# Shaping an antibody Fv against an NTF2 family protein

The starting design is an antibody Fv that meets its target, a nuclear transport factor 2 (NTF2) family protein from Methanocorpusculum, mainly through CDR-H2 and CDR-L3.

Target sequence: MPLSTQTKDQILTLLKKVETCARQGSFAGSEKIIAPDAVLFAPGIEQRGREQFSLKPLVFERSEVKGEGVIAWVSGECTSDGKPGRFSAVLRGTGHAWELVLLHIA

Starting design: VH: EVQLVQSGAEVKKPGSSVKVSCKASGYTFSDYNISWVRQAPGQGLEWMGEIDIFLDFTYYAQKFQGRVTITADESTSTAYMELSSLRSEDTAVYYCARTNPPYGYIDYWGQGTLVTVSS VL: NFMLTQPHSVSESPGKTVTISCTRSSGSSIRGGFQWYQQRPGSAPTTVIYRSNERPSGVPDRFSGSIDSSSNSASLTISGLKTEDEADYYCQSFDYLHDTAVFGGGTKLTVL

Folding the sequences together gives this model.
């Protein structure tokens, strides 16, 4: 079951909120969009658990959203701390809400 | 105590619009979504759409696309549903409902607002 | 796009057990879970089961839910039936293809 356009737009909006949290240096209040057991990988970085999340300023430049059922995955290009990079993300859904489970910045 | 209090009943003519309010209290408004569900007389429940207040993102059932607008005002902790181009089939009780975002289910319902569309 | 089919009505005596079925019409995975709502006459619905088998705080443990993947269905079971359980019961699941919450047609429970 492919994701609807509306759900893809919802996921892209969630990623914009992640950009805002990274830019502000705080993921306070992110319980709605980042799973408590979410994992972040970046060069030299492994953070396990939402409360440990600390990201450098991040912009998702190009994102391709796909999914099936309650799982979505996103891949694309980003700028991390002013440097071009690539990313992938996995999200888990309950129909009305989605939460980030994995973010990998390469 | 979580409460969702809706505006009062309305009588409308075909072709007009109605805007129903839903005032939330007892919790942090942006932590939950607000769904809108209607029930025509003697009929079952029908989902219309939902706003994610934290994301400022609204999505709609396809049936209502183009006729329904769902909004929220964080400063007053109030959600709104506006339905346009009303017809007699839109006569129903309209409910707002709080959706628990981690699990995607409704956990509290408003008292309902009867909207009657008649000539 | 799928439909949720419930029996129109069920009845049973106080103290007994009743089961209300909810069958999804499409071959889609049932993994999205099912919710159950109780609606007494003249009142707003209330949630009695979420995520197929979990109870919100305050819902008696005589209410239970289950799913059967082989028949693409969910069930609400009410044991120790009380006259106050007389209500309409709606199941609900999410249609990921059409991005909408789908409700069953409802079941009127009569306690005789």

Nothing here is measured: all structures and outcomes are computed predictions. Numbering is sequential along each chain. Antibody residues are marked heavy or light, and unmarked residues belong to the target.

Heavy F54, L55 and F57 lie along the target's helical surface, and heavy D52 forms a salt bridge with K32. Heavy E50, heavy Y59, light F94 and light Y96 gather around the target loop containing G95 and H96. Each round modifies the parent, the best design so far.

## Round 1: heavy L55->A

Heavy L55, in CDR-H2, rests against target T13, L14 and K17. Substituting alanine is predicted to impair binding severely. The variant cannot be placed reliably on the target, which suggests that leucine's nonpolar bulk helps seat the loop on the helix.

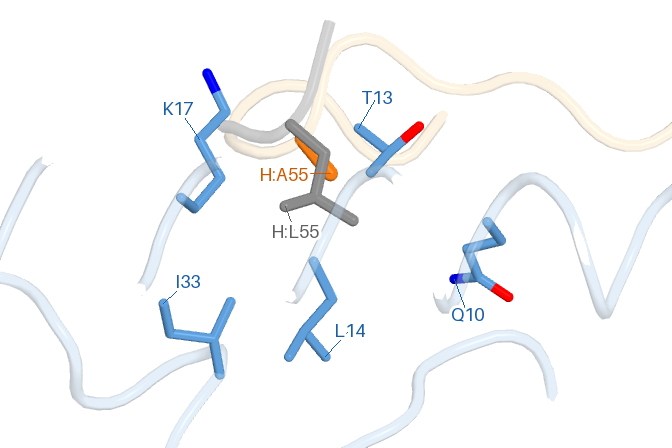
Heavy L55->A near target T13, L14 and K17, with the old side chain gray, the new one orange and target residues blue. These views use one predicted model apiece and draw its polar contacts as dashes; the discussion ignores those that don't recur across predictions.

## Round 2: light L97->I

Light L97, in CDR-L3, touches target M1. Judged against the parent, the isoleucine variant's modelled hold is neither firmer nor looser, so leucine stays. Isoleucine also meets M1, as suits a similarly sized hydrophobic residue.

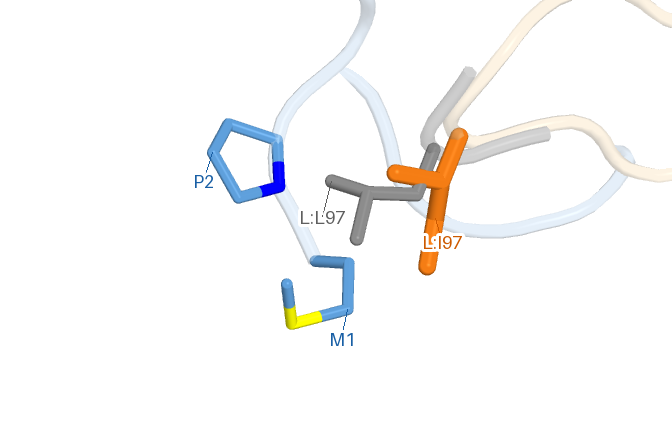
Light L97->I beside target M1 and P2.

## Round 3: heavy Y103->F / light D99->K

Heavy Y103, in CDR-H3, grazes target T94, while light D99, in CDR-L3, hydrogen-bonds to T7. The predicted interaction loses much of the parent's strength, and no dependable binding mode emerges. A long, positive lysine may fit poorly near T7, but its effect cannot be separated from that of removing the tyrosine hydroxyl.

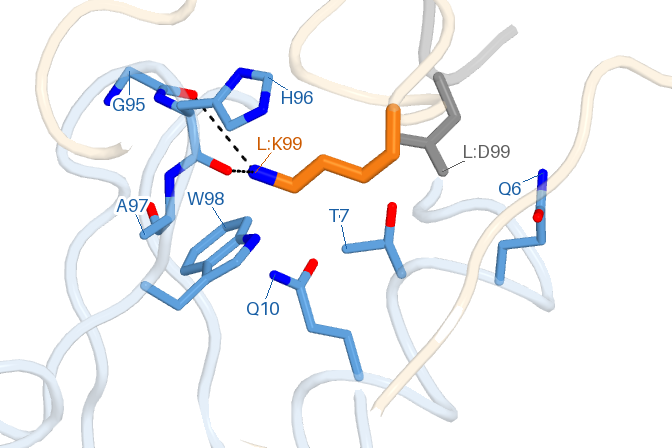
Light D99->K among target Q6, T7, Q10 and H96.

## Round 4: heavy F57->S

Heavy F57, in CDR-H2, covers target Q6, D9, Q10 and T13. The affinity expected with serine trails the parent's by a wide margin. The variant's placement is uncertain, probably because serine cannot replace a ring spanning two helical turns.

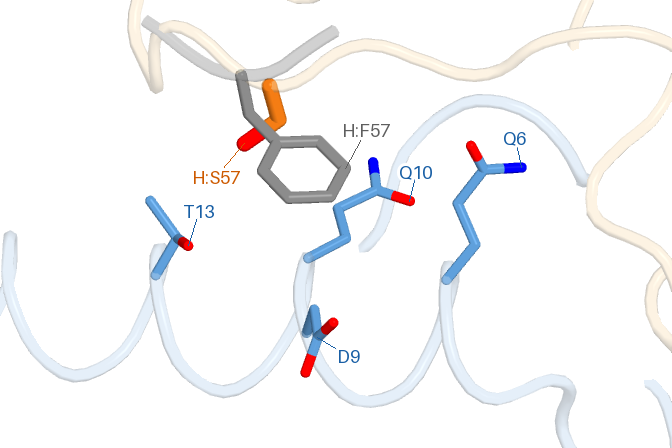
Heavy F57->S, overlaid on the parent's pose, by target Q6, D9, Q10 and T13.

## Round 5: heavy D31->S / light R31->Y

Heavy D31, in CDR-H1, skims target K32, and light R31, in CDR-L1, has no consistent partner. The computed binding outlook is positive, and this variant becomes the parent.

Heavy S31 remains marginal, whereas light Y31 hydrogen-bonds to E68 and leans on G69. Elsewhere, heavy N33 bonds to the H96 backbone and heavy Y59 to Q10, while some packing on T13 and H96 disappears. The tyrosine's new foothold is a plausible cause, though neither substitution is tested alone.

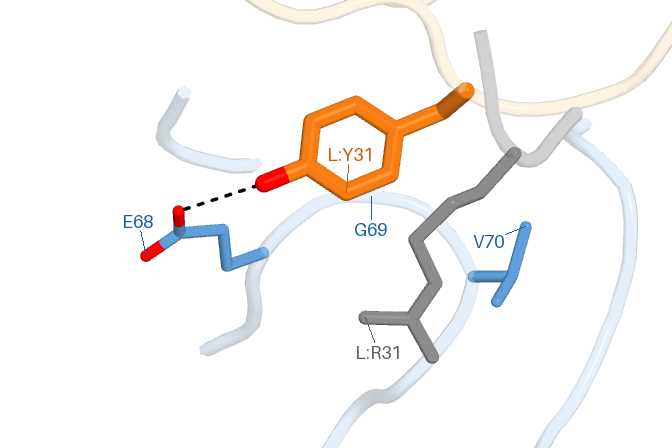
Light R31->Y beside target E68, G69 and V70.

## Round 6: heavy Y59->S

Heavy Y59, in CDR-H2, contacts target Q6, Q10 and H96, with a hydrogen bond to Q10. Serine is modelled as a probable impairment. It only brushes Q6, so bridging the target's helix and loop seems to need tyrosine's reach.

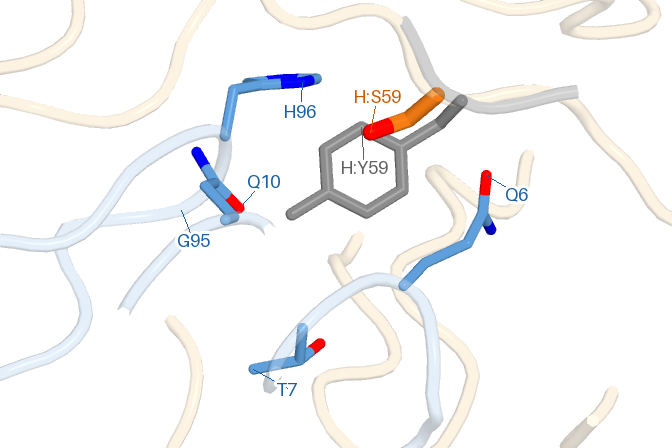
Heavy Y59->S near target Q6, Q10 and H96.

## Round 7: light F94->D

Light F94, in CDR-L3, sits against target G95 and H96. With aspartate, the predicted hold is looser than the parent's. Aspartate still touches H96 and hydrogen-bonds to it but leaves G95, and heavy Y59 releases Q10. The new bond may not repay the cost of losing the ring and partly burying a charge.

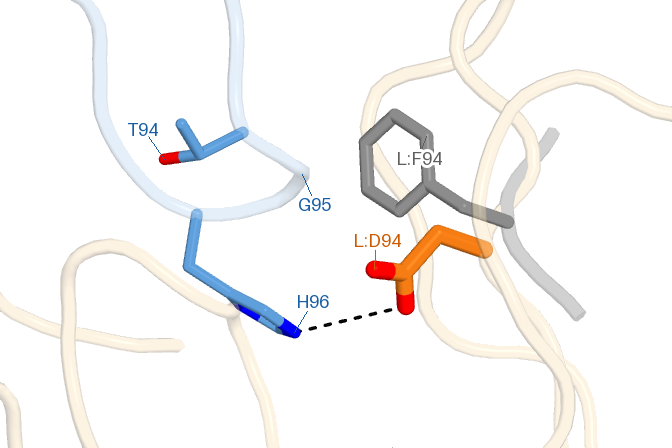
Light F94->D by target T94, G95 and H96.

## Round 8: light D99->S

Light D99 now hydrogen-bonds to target S4 and T7, and through its backbone to H96. With serine, the computed interaction gains greatly in strength, making this variant the parent.

Light S99 bonds to Q6 and T7 through its backbone, and to T7 and Q10 through its hydroxyl. Nearby contacts rearrange, with heavy F57 regaining T13 and heavy Y59 bonding to the H96 backbone. A small, neutral side chain probably lets CDR-L3 settle against the helix without stripping water from a charge.

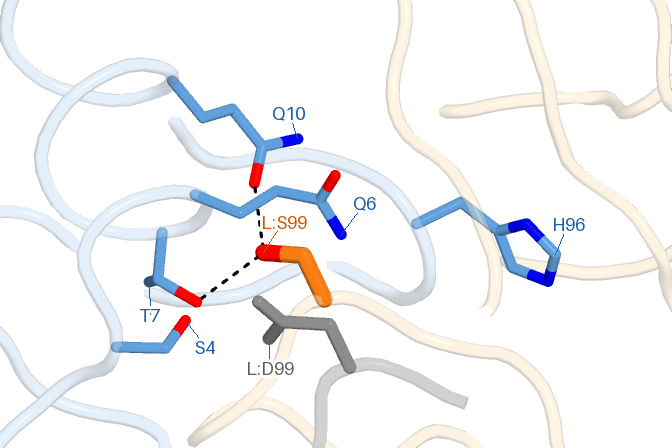
Light D99->S among target S4, Q6, T7, Q10 and H96.

## Round 9: heavy S31->F

Heavy S31 hardly reaches target K32. The predicted affinity with phenylalanine trails the parent's. The ring makes only glancing contact with E31 and K32. That does not clearly explain the loss, though such charged neighbours offer a hydrophobic group little.

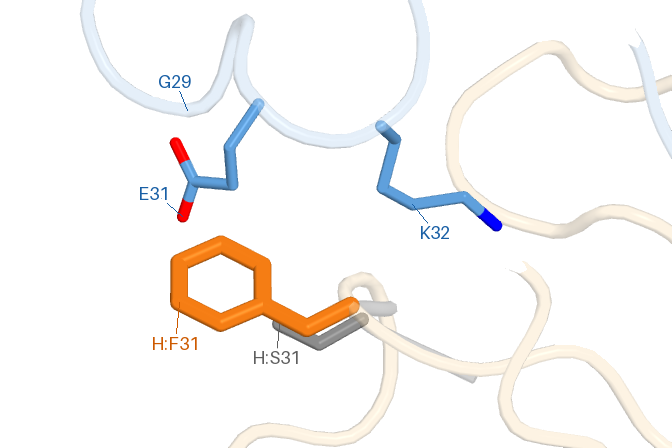
Heavy S31->F near target G29, E31 and K32.

## Round 10: light L97->S

Light L97 now lies against target M1 and L3, while its backbone bonds to S4 and T7. The computed outlook for serine is neutral, and the parent stands. The packing disappears but the hydrogen bonds persist, suggesting that the backbone matters most here.

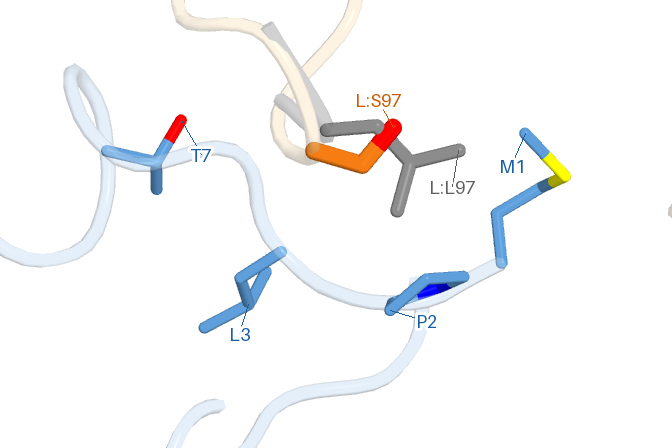
Light L97->S beside target M1, L3 and T7.

## Round 11: heavy Y103->Q

Heavy Y103 still only grazes target T94. Glutamine is predicted to be a wash and is not kept. Its contact is equally faint, so there is probably little to gain or lose.

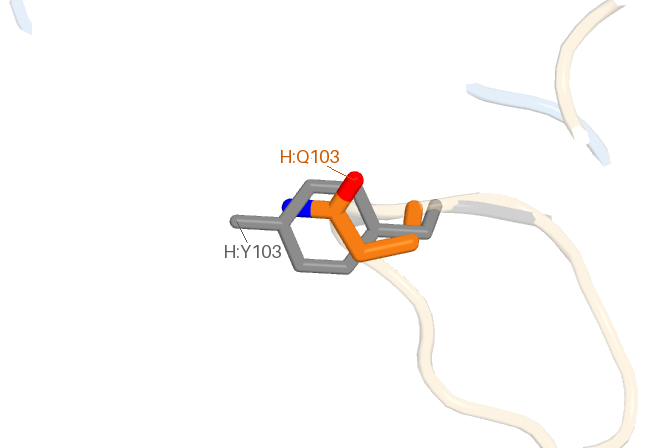
Heavy Y103->Q, with no target residue near enough to draw.

## Round 12: heavy F57->Q

Heavy F57 lies across target D9, Q10 and T13. Judged against the parent, the glutamine variant's modelled hold is far looser. Yet glutamine touches Q10 and T13 and hydrogen-bonds to T13 and the D9 backbone. Together with round 4, this suggests that polar bonds cannot replace a broad aromatic face here.

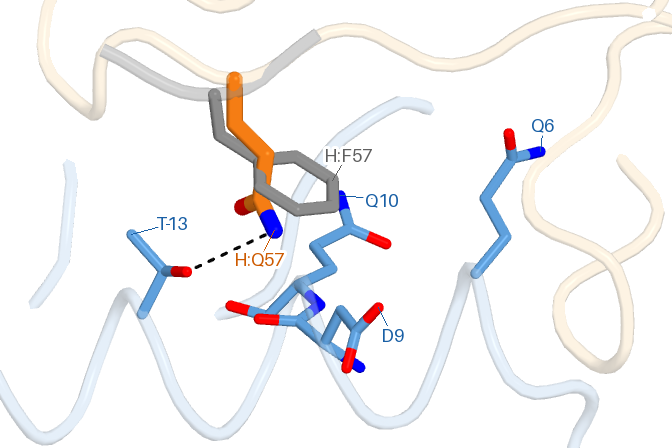
Heavy F57->Q against target Q6, D9, Q10 and T13.

## Round 13: heavy N33->D / light S99->Q

Heavy N33, in CDR-H1, hydrogen-bonds to target K32, and light S99 to Q6, T7 and Q10. The variant's predicted interaction is much weaker than the parent's.

Heavy D33 forms a salt bridge with K32. Light Q99 bonds to Q6 and Q10, but both it and light Y96 lose T7. The longer glutamine may displace CDR-L3, or the added acid may repel heavy D52 beside K32. The pairing leaves the cause open.

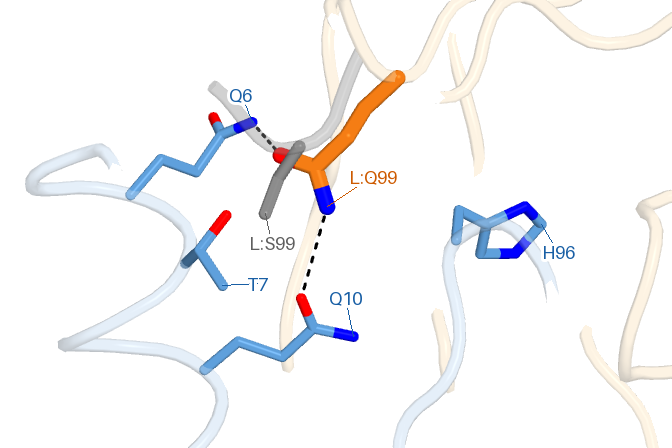
Light S99->Q among target Q6, T7, Q10 and H96.

## Round 14: light Y96->S

Light Y96, in CDR-L3, nestles among target V70, G93, G95 and W98, with hydrogen bonds to T7 and the G95 backbone. The computed binding outlook for serine is strongly negative. Serine keeps a bond to G95 and adds a backbone bond to W98, but loses T7 and all the packing. Filling this patch appears to need the ring.

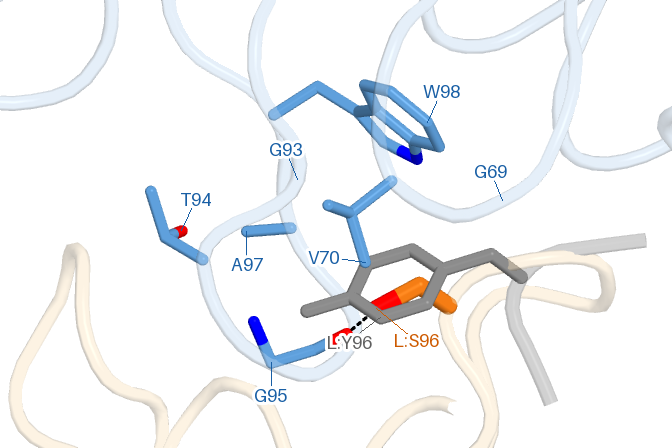
Light Y96->S near target V70, G93, G95 and W98.

## Round 15: heavy G104->H / light F94->H

Heavy G104, in CDR-H3, skirts target T94, G95 and H96, and light F94 rests on H96. The pair is predicted to cause a large impairment. Both histidines touch G95, and light H94 also meets H96 and bonds to the G95 backbone. These contacts do not explain the loss; crowding or buried polarity from either substitution is possible.

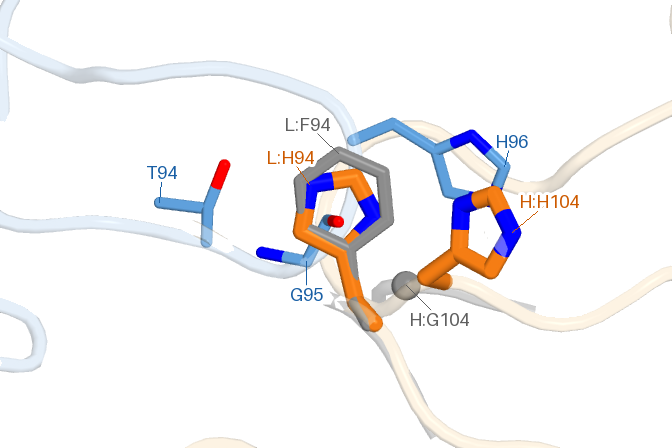
Heavy G104->H / light F94->H around target T94, G95 and H96.

## Round 16: heavy S31->N

Heavy S31 sits at the rim, just reaching target K32. With asparagine, the expected hold matches the parent's, so serine stays. Contact remains faint, and this position seems to tolerate small polar residues better than phenylalanine.

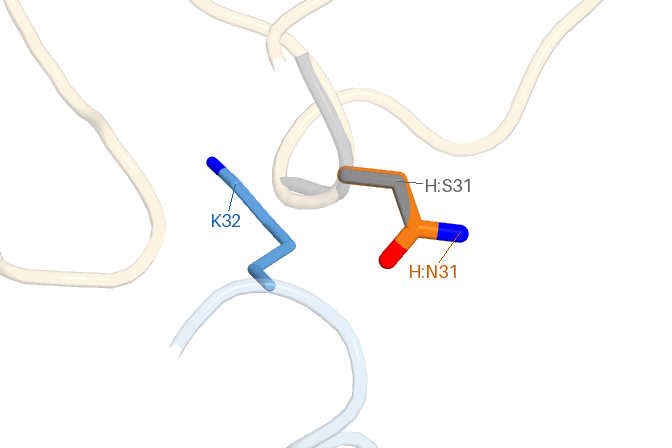
Heavy S31->N beside target K32.

## The final design

The best design comes from round 8 and carries heavy D31->S / light R31->Y / light D99->S. Its predicted binding is far better than the starting design's, and its interface is modelled with confidence.

Final sequence: VH: EVQLVQSGAEVKKPGSSVKVSCKASGYTFSSYNISWVRQAPGQGLEWMGEIDIFLDFTYYAQKFQGRVTITADESTSTAYMELSSLRSEDTAVYYCARTNPPYGYIDYWGQGTLVTVSS VL: NFMLTQPHSVSESPGKTVTISCTRSSGSSIYGGFQWYQQRPGSAPTTVIYRSNERPSGVPDRFSGSIDSSSNSASLTISGLKTEDEADYYCQSFDYLHSTAVFGGGTKLTVL

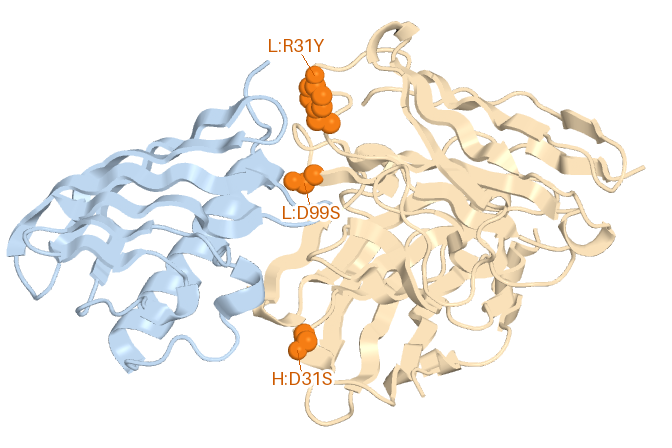
The final complex, with the target pale blue, the binder pale orange and side chains that differ from the start as orange spheres.

## What this target wants

The predictions favor leucine at heavy 55 and aromatic rings at heavy 57 and 59 along the target's first helix, with further rings at light 94 and 96 against the G95–H96 loop. At light 99 they favor a small, neutral serine that bonds to Q6, T7 and Q10. Tyrosine at light 31 may extend the interface to E68 and G69, though its support comes only in combination with heavy S31.

Light 97 and heavy 103 tolerate some variation, and heavy 31 suits a small polar residue. The predictions disfavor a bulky hydrophobe at heavy 31 and, less certainly, long side chains at light 99. Above all, they argue against trading the packed rings for polar groups, even when new hydrogen bonds appear.